# Nanobody substitutions against an RNase H-like domain protein of Austropuccinia psidii

Target sequence: MAVDRVKAFESLKQALTTTPLLLMPDFKIPFKLYIDASRDGLGAALHQVQIIKDKPVEGPICFLSRKIKPTEARYGASQMECLCIVWALEKLNYFLGGCVF

Starting nanobody: QVQLVESGGGSVQAGGSLRLSCVASGDTGIIATMGWFRQAPGKEREGVAALRRSDGKTYYADSVKGRFTVSLDNAKNTVYLQMNSLKPEDTALYYCAASNLEFPGPFSEALYAYWGQGTQVTVSA

Predicted starting complex, target first:
């Protein structure tokens, strides 16, 4: 009984601290892209600034990550950033490729 | 769909000035960044200047800093490139480009989804 409550509390605490609220995309306005390229991996976050209750609110739409491949470990910082950008654009094509599908 | 049309290219002697214009039409509300690229004969296309619409921040290639100025007229959906103190090495086909993506990084062609046909700038010695 007491052990189950402790586990439930830790589960709830983790869910509240690790699950971001995502915005639904608005295809009539621009997107913002954040990238992070490193030896540890590639990351990207797609955001928008939307008007919610008459105030501008910036929030995430989606997040991407992947590990670098062994063949990519020898890239310089400039090459790694370019790799991250190209990878992110390919994965986010649904959002960035326009209205024609 | 966004369409971009450049104008203002031409021939000028070294030390002269030109102003390029690029009019955007279509779904212009999606445009986050507008910029200028150029391609000289036998060379790869390179970024020249860009302007972020959200805050007006500008970016310039080192080779044009202090000589070129990018600006935007939001009412006309027009980006301008004022080119002063022109040099023969500025001779190139100049492209207007636009992105629906706000990105704080350098001039990566991959970030620009929309391109004009280009306008020729020729600077004679």
């Amino acid at each position: 009984m007491a052990v189950d409550r402790v586990k439930a509390f830790e589960s709830l605490k983790q869910a509240l601290t690790t699950t971001p609220l995502l915005l639904m995309p608005d295809f009539k306005i621009p997107f913002k892209l954040y990238i992070d390229a490193s030896r540890d991996g590639l990351g990207a976050a797609l955001h928008q600034v939307q008007i919610i209750k008459d105030k501008p609110v910036e929030g995430p739409i989606c997040f991407l990550s992947r590990k670098i491949k062994p063949t990519e470990a020898r890239y310089g910082a400039s090459q790694m950033e370019c790799l991250c950008i190209v990878w992110a654009l390919e994965k986010l094509n649904y959002f960035l490729g326009g209205c024609v599908f | 769909q966004v369409q971009l049309v450049e104008s203002g290219g031409g021939s000028v002697q070294a030390g002269g000035s030109l102003r390029l214009s690029c009019v955007a039409s279509g779904d212009t509300g999606i445009i986050a960044t507008m910029g200028w690229f150029r391609q000289a004969p036998g060379k790869e296309r390179e970024g020249v200047a860009a302007l972020r619409r959200s805050d007006g921040k500008t970016y310039y290639a080192d080779s044009v800093k202090g000589r070129f100025t990018v600006s935007l007229d939001n009412a006309k959906n027009t980006v301008y490139l004022q080119m002063n103190s022109l040099k023969p090495e500025d001779t190139a086909l100049y492209y207007c480009a636009a992105s629906n993506l706000e990105f704080p990084g350098p001039f990566s062609e991959a970030l620009y989804a929309y391109w004009g046909q280009g306008t020729q700038v020729t600077v004679s010695a």

The target is a reverse transcriptase/retrotransposon-derived RNase H-like domain-containing protein from Austropuccinia psidii MF-1, or possibly one domain of it. The site brings together a loop and strand spanning target residues F27 to I35, a helical face bearing I85 and L89, and a loop from L96 to C99.

In the starting nanobody, CDR3 residues N100 and E102 pair their backbones with the target's F31–L33 stretch, while L101, F103 and L111 lie against hydrophobic side chains. In CDR1, I30 and A32 rest on target K28 and P30. Numbering is sequential along each chain and follows no antibody scheme.

Every structure and binding outcome here is computed, and nothing has been measured. Each variant is built from and compared with the reference, meaning the best design so far.

## G29→I + N100→Y

The G29→I + N100→Y variant is predicted to bind far worse than the starting reference. Binder G29 only grazes target K28–P30, whereas N100 hydrogen-bonds to the backbones of target F31 and L96. The variant has no reliable modelled pose, so its contacts are unknown. Either bulkier side chain could be responsible, and neither is kept.

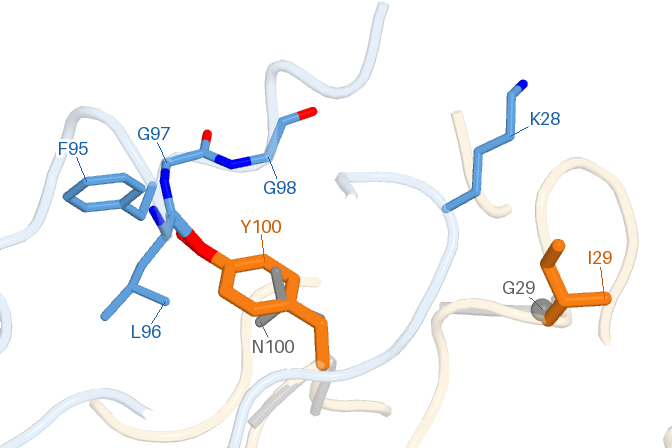
N100→Y and G29→I near target K28 and F95–G98, with old side chains gray, new ones orange and target residues blue. Here and below, any dashes link polar atoms that lie close in one sampled model; the description keeps to bonds found in a majority of the models.

## I30→L + F103→I

Following I30→L + F103→I, the binder is expected to bind less tightly, so the reference stands. L30 keeps the contact with target K28 and adds I29. Binder F103 lies against target L33, I35 and I85, but I103 finds no lasting partner. Binder E102 gains a salt bridge to target K32, while N100 loses its hydrogen bond to target L96. The shorter reach of isoleucine is a plausible cause, though the two substitutions are not separated.

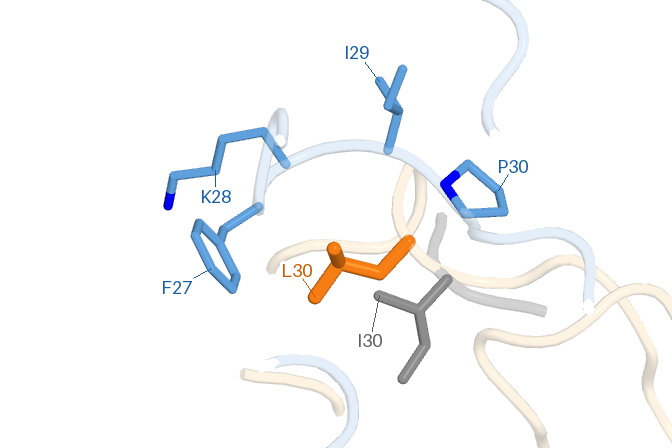
I30→L beside target F27, K28, I29 and P30.

## I30→Q + I31→M

Once I30→Q + I31→M is made, the predicted grip is far looser, and the pair is dropped. In the reference, I30 rests on target K28 and I31 brushes target P30. The variant cannot be placed on the target with confidence, so contacts offer no explanation. Removing two branched hydrophobic side chains may unsettle CDR1.

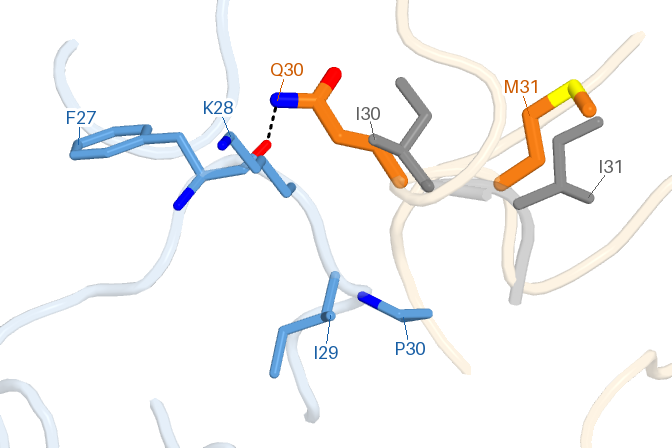
I30→Q and I31→M alongside target F27–P30.

## N100→L + F103→I

With N100→L + F103→I, the binder is modelled to hold the target less firmly, and the reference is unchanged. L100 retains the backbone pairing with target F31, but its side chain cannot replace asparagine's hydrogen bond to target L96. I103 reaches target L33 but not I35 or I85, and binder L111 leaves target L89. Losses at either position could outweigh the new salt bridge from E102 to target K32.

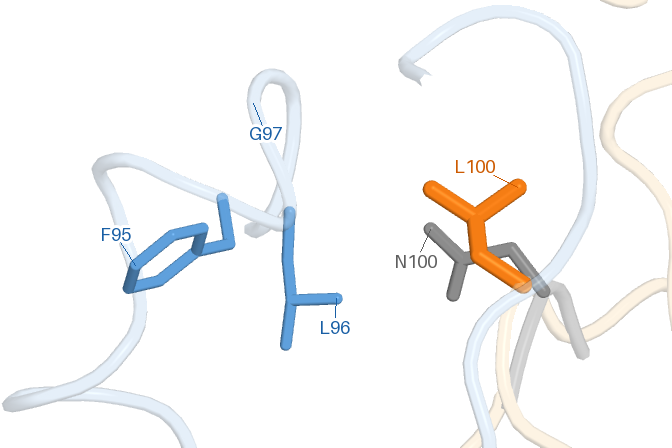
N100→L next to target F95, L96 and G97.

## G29→N + P104→V

The G29→N + P104→V variant is predicted to associate less readily than the reference and is set aside. N29 skims target K28–P30 just as glycine does. P104 has only a faint contact with target L33, while V104 forms a backbone hydrogen bond with target A2. Meanwhile, binder E102 loses its backbone bond to target L33, which suggests that the new bond is a poor trade for the pairing along the strand.

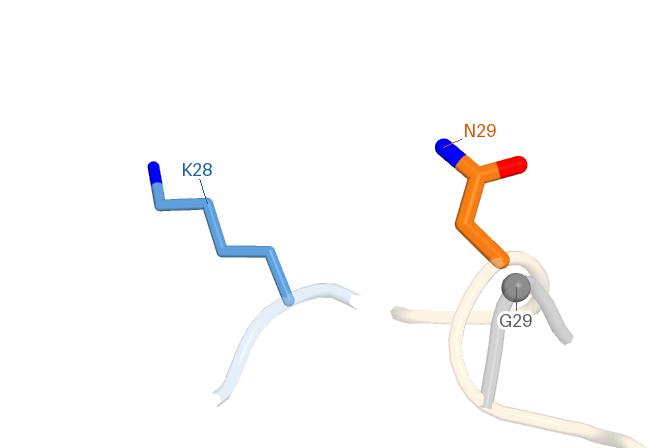
G29→N near target K28.

## L101→F

The L101→F variant is predicted to bind better and becomes the reference. Leucine contacts target F31, K32, L33 and L96. Phenylalanine gives up K32 but extends to L46, L89, L92 and F95, apparently filling a hydrophobic pocket between the strands and the helix. Next door, binder N100 now lies against target L96 and moves its hydrogen bonding from that residue to the backbones of F95 and G97. As the only substitution, F101 earns the credit.

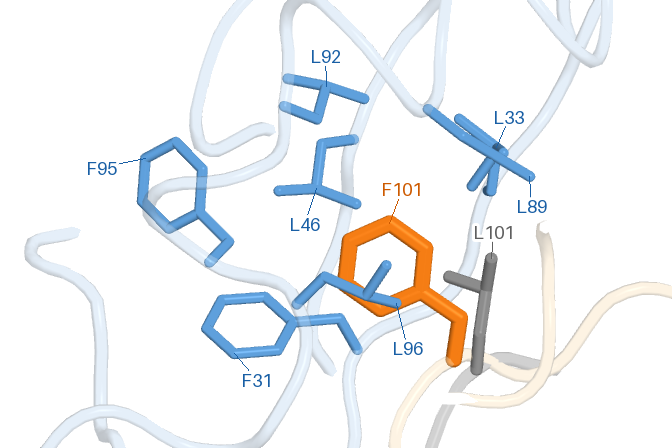
L101→F among target F31, L33, L46, L89, L92, F95 and L96.

## F103→T + L111→Y

Following F103→T + L111→Y, computed binding is far weaker, and neither is retained. The small, polar T103 hardly reaches target L33 and abandons I35 and I85. Y111 meets target L33 and I85 instead of leucine's partner, L89. Binder N100 also loses its hold on target L96 and G97, although E102 gains the salt bridge to target K32. A ring supplied from position 111 does not seem to replace the one at 103.

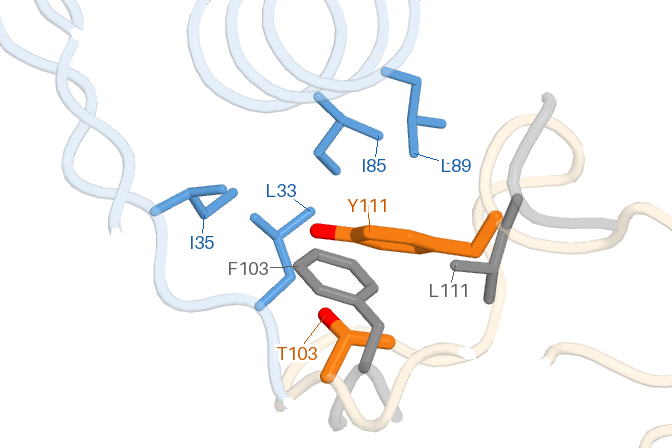
L111→Y and F103→T with target L33, I35, I85 and L89.

## I31→V + F103→Y

Once I31→V + F103→Y is made, the binder is expected to grip far more loosely, so the reference stays. V31, like isoleucine, only brushes target P30. Y103 keeps target I35 and I85 and hydrogen-bonds to E81, but loses L33. Binder L111 picks up target I85, while N100 loses its bonds to target F95 and G97. Accommodating the hydroxyl may shift CDR3, though an effect of V31 cannot be excluded.

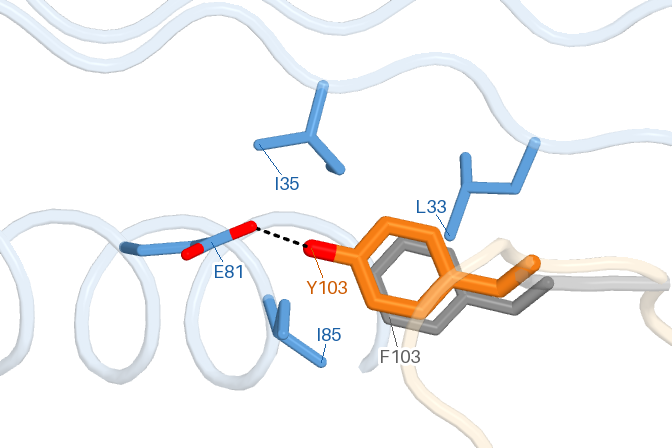
F103→Y with target L33, I35, E81 and I85.

## I30→V

With I30→V, the binder is predicted to hold the target about as firmly, and I30 stays. Both side chains rest on target K28, so isoleucine's extra carbon appears to add little at this edge of the site.

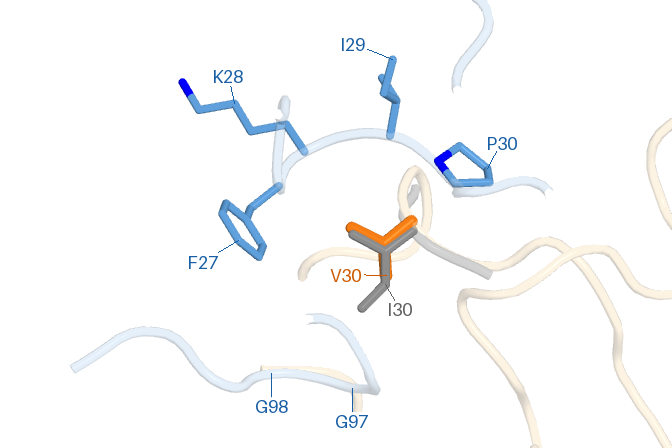
I30→V near target F27–P30, G97 and G98.

## S108→Y + A113→G

The S108→Y + A113→G variant is modelled to associate more readily and becomes the reference. Serine scarcely reaches target I85, whereas Y108 covers C82 and I85, a helical surface suited to a broad ring. Position 113 touches the target only lightly either way. Nearby, binder Y114 moves its hydrogen bond from the backbone of target G97 to G98 and settles against it, while N100 stops packing against G97. Either the added helix coverage or this rearrangement could contribute.

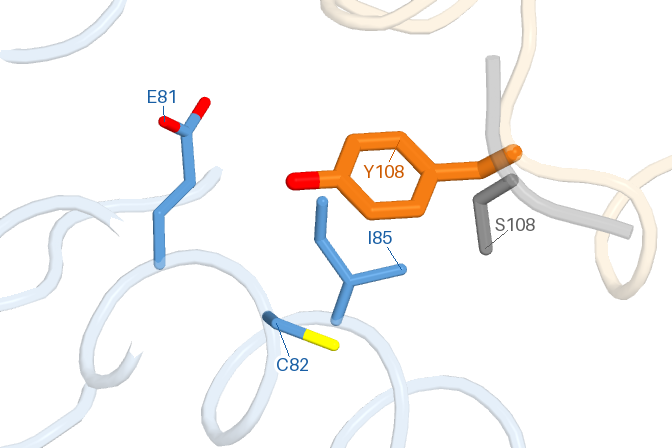
S108→Y beside target E81, C82 and I85.

## T58→P + G113→A

The T58→P + G113→A variant is predicted to bind about the same, leaving the reference in place. Position 58, in CDR2, makes no stable contact as either residue. A113 just grazes target G97, and binder Y114 loses its packing and hydrogen bond with target G98. Restoring alanine at little apparent cost suggests that Y108 supplies most of the preceding gain, assuming P58 is neutral.

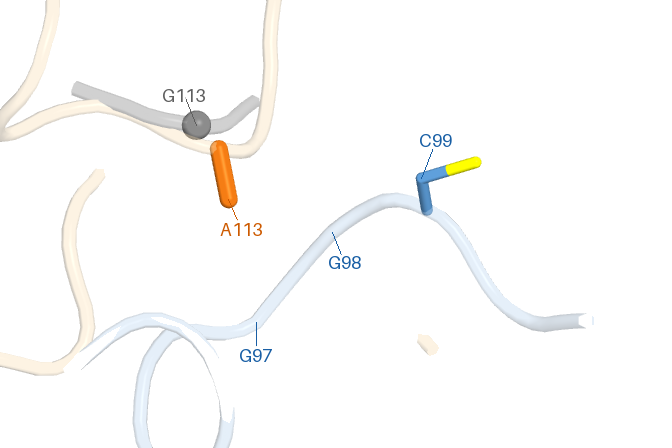
G113→A near target G97, G98 and C99.

## P104→S + A110→R

Following P104→S + A110→R, the binder is expected to bind more tightly, and both enter the reference. S104 contacts target M1 in place of proline's slight touch on L33. A110 skims target L89, L96 and C99, whereas R110 lies along L89 and hydrogen-bonds to N93. Arginine suits this mixed surface, with an aliphatic stem for the leucine and a polar tip for the asparagine. How the gain divides between the substitutions is unresolved.

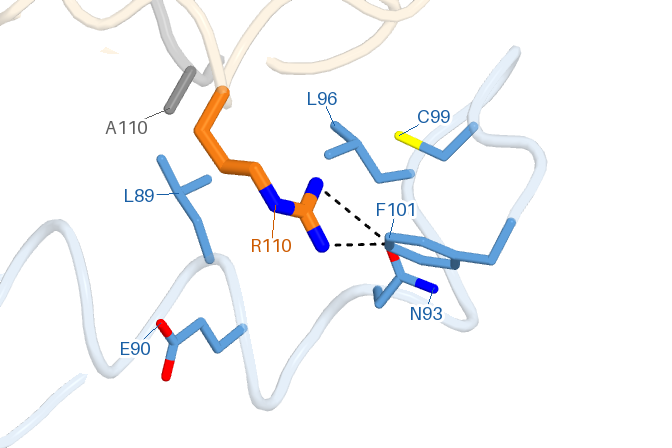
A110→R with the target's L89, E90, N93, L96, C99 and F101.

## Y108→H

Once Y108→H is made, the predicted grip is about as tight as the reference's, and tyrosine stays. Histidine keeps target I85 but loses C82, so a ring on I85 may be sufficient. Binder R110 also exchanges its hydrogen bond to target N93 for a salt bridge with E90, which could offset a small loss.

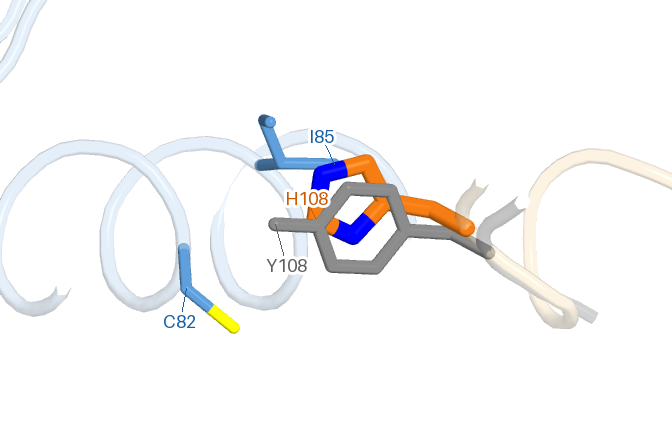
Y108→H beside target C82 and I85.

## F101→A + Y114→F

With F101→A + Y114→F, the modelled hold is less firm, and the pair is discarded. A101 touches only target F31 and L96, leaving most of the pocket unfilled. F114 still rests on target G98 but loses G97 and, lacking a hydroxyl, the hydrogen bond to G98. Binder R110 also lets go of target L89 and N93. The emptied pocket is the likelier cause, since the G98 bond disappears without a clear penalty in T58→P + G113→A.

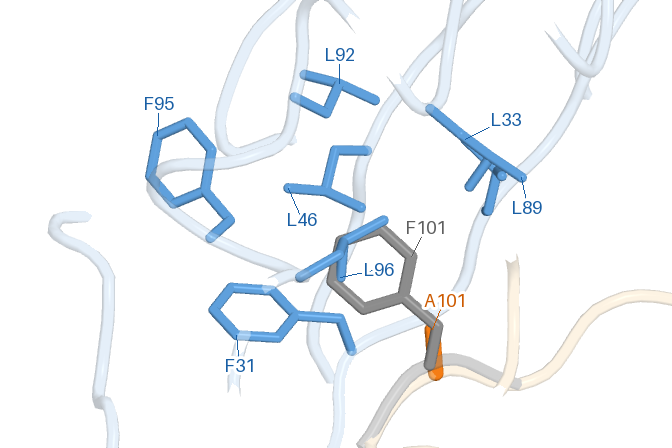
F101→A among target F31, L33, L46, L89, L92, F95 and L96.

## S104→Y

The S104→Y variant is predicted to associate less readily, so serine stays. Tyrosine lies against target D4 instead of M1, and binder R110 switches from target N93 to E90. That switch also occurs in the neutral Y108→H variant, so a poor fit of the bulky ring near the target's N-terminus is the more plausible reason.

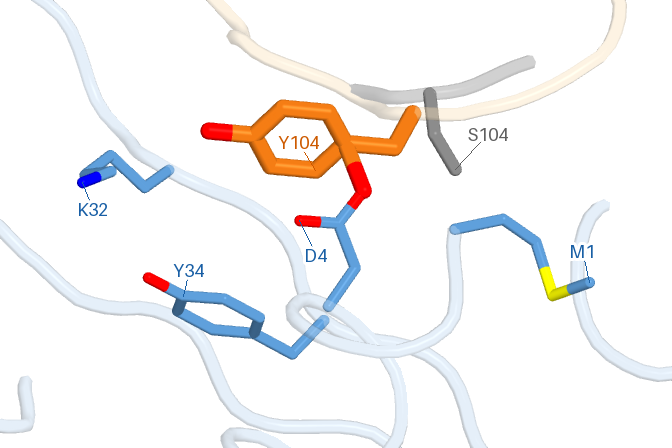
S104→Y with target M1, D4, K32 and Y34.

## F101→I + F103→Y

The F101→I + F103→Y variant is predicted to bind far worse and is not carried forward. Of the pocket residues, I101 retains only target L33. Y103 sits on target E81 and I85, away from L33 and I35, and the nanobody adopts a different pose. The two phenylalanines may together set the docking orientation.

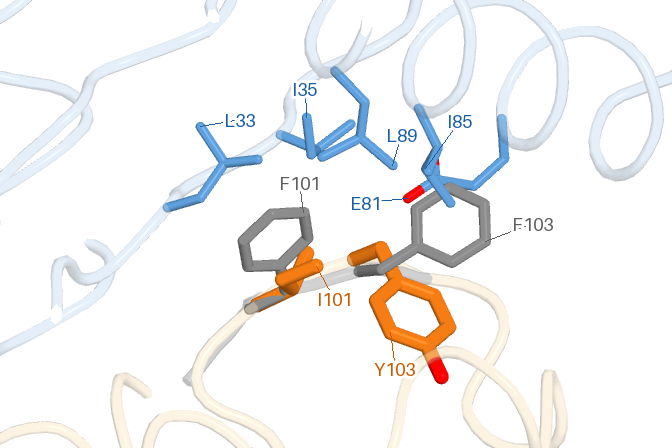
F101→I and F103→Y with target L33, I35, E81, I85 and L89, the old binder superimposed on the new pose.

## The resulting design

The best design combines L101→F + P104→S + S108→Y + A110→R + A113→G. It is predicted to bind far better than the starting nanobody, and its interface is modelled with confidence.

Final sequence: QVQLVESGGGSVQAGGSLRLSCVASGDTGIIATMGWFRQAPGKEREGVAALRRSDGKTYYADSVKGRFTVSLDNAKNTVYLQMNSLKPEDTALYYCAASNFEFSGPFYERLYGYWGQGTQVTVSA

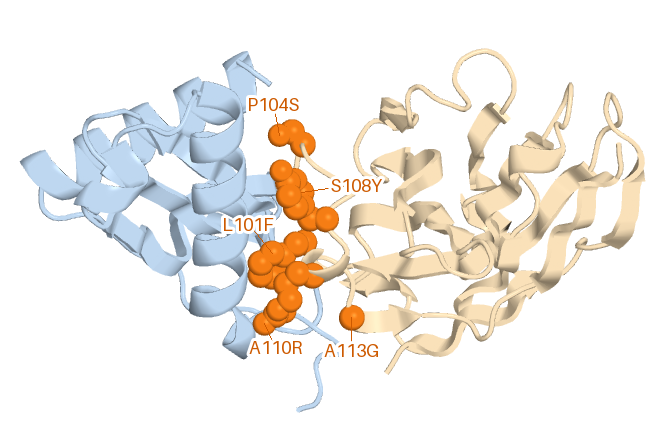
The whole final complex, with the target pale blue, the binder pale orange and side chains that differ from the start as orange spheres.

## What the target wants from a binder

The predictions favor a CDR3 that pairs its backbone with target F31 and L33 and covers the adjacent hydrophobic surface. Binder positions 100–103 form the core: asparagine at 100 to hydrogen-bond with the target backbone, phenylalanine at 101 to fill the pocket, E102 to maintain the pairing, and phenylalanine at 103 to span target L33, I35 and I85.

Around that core, they favor tyrosine or histidine at 108, and arginine at 110 together with serine at 104. Isoleucine or valine serves at 30, and glycine or alanine appears acceptable at 113.

They disfavor smaller aliphatic residues at 101 and tyrosine at 104. Every variant replacing binder I31, N100 or F103 also fares worse, although each carries a second substitution. A new salt bridge to target K32 or hydrogen bond to E81 does not rescue predicted binding when core contacts are lost.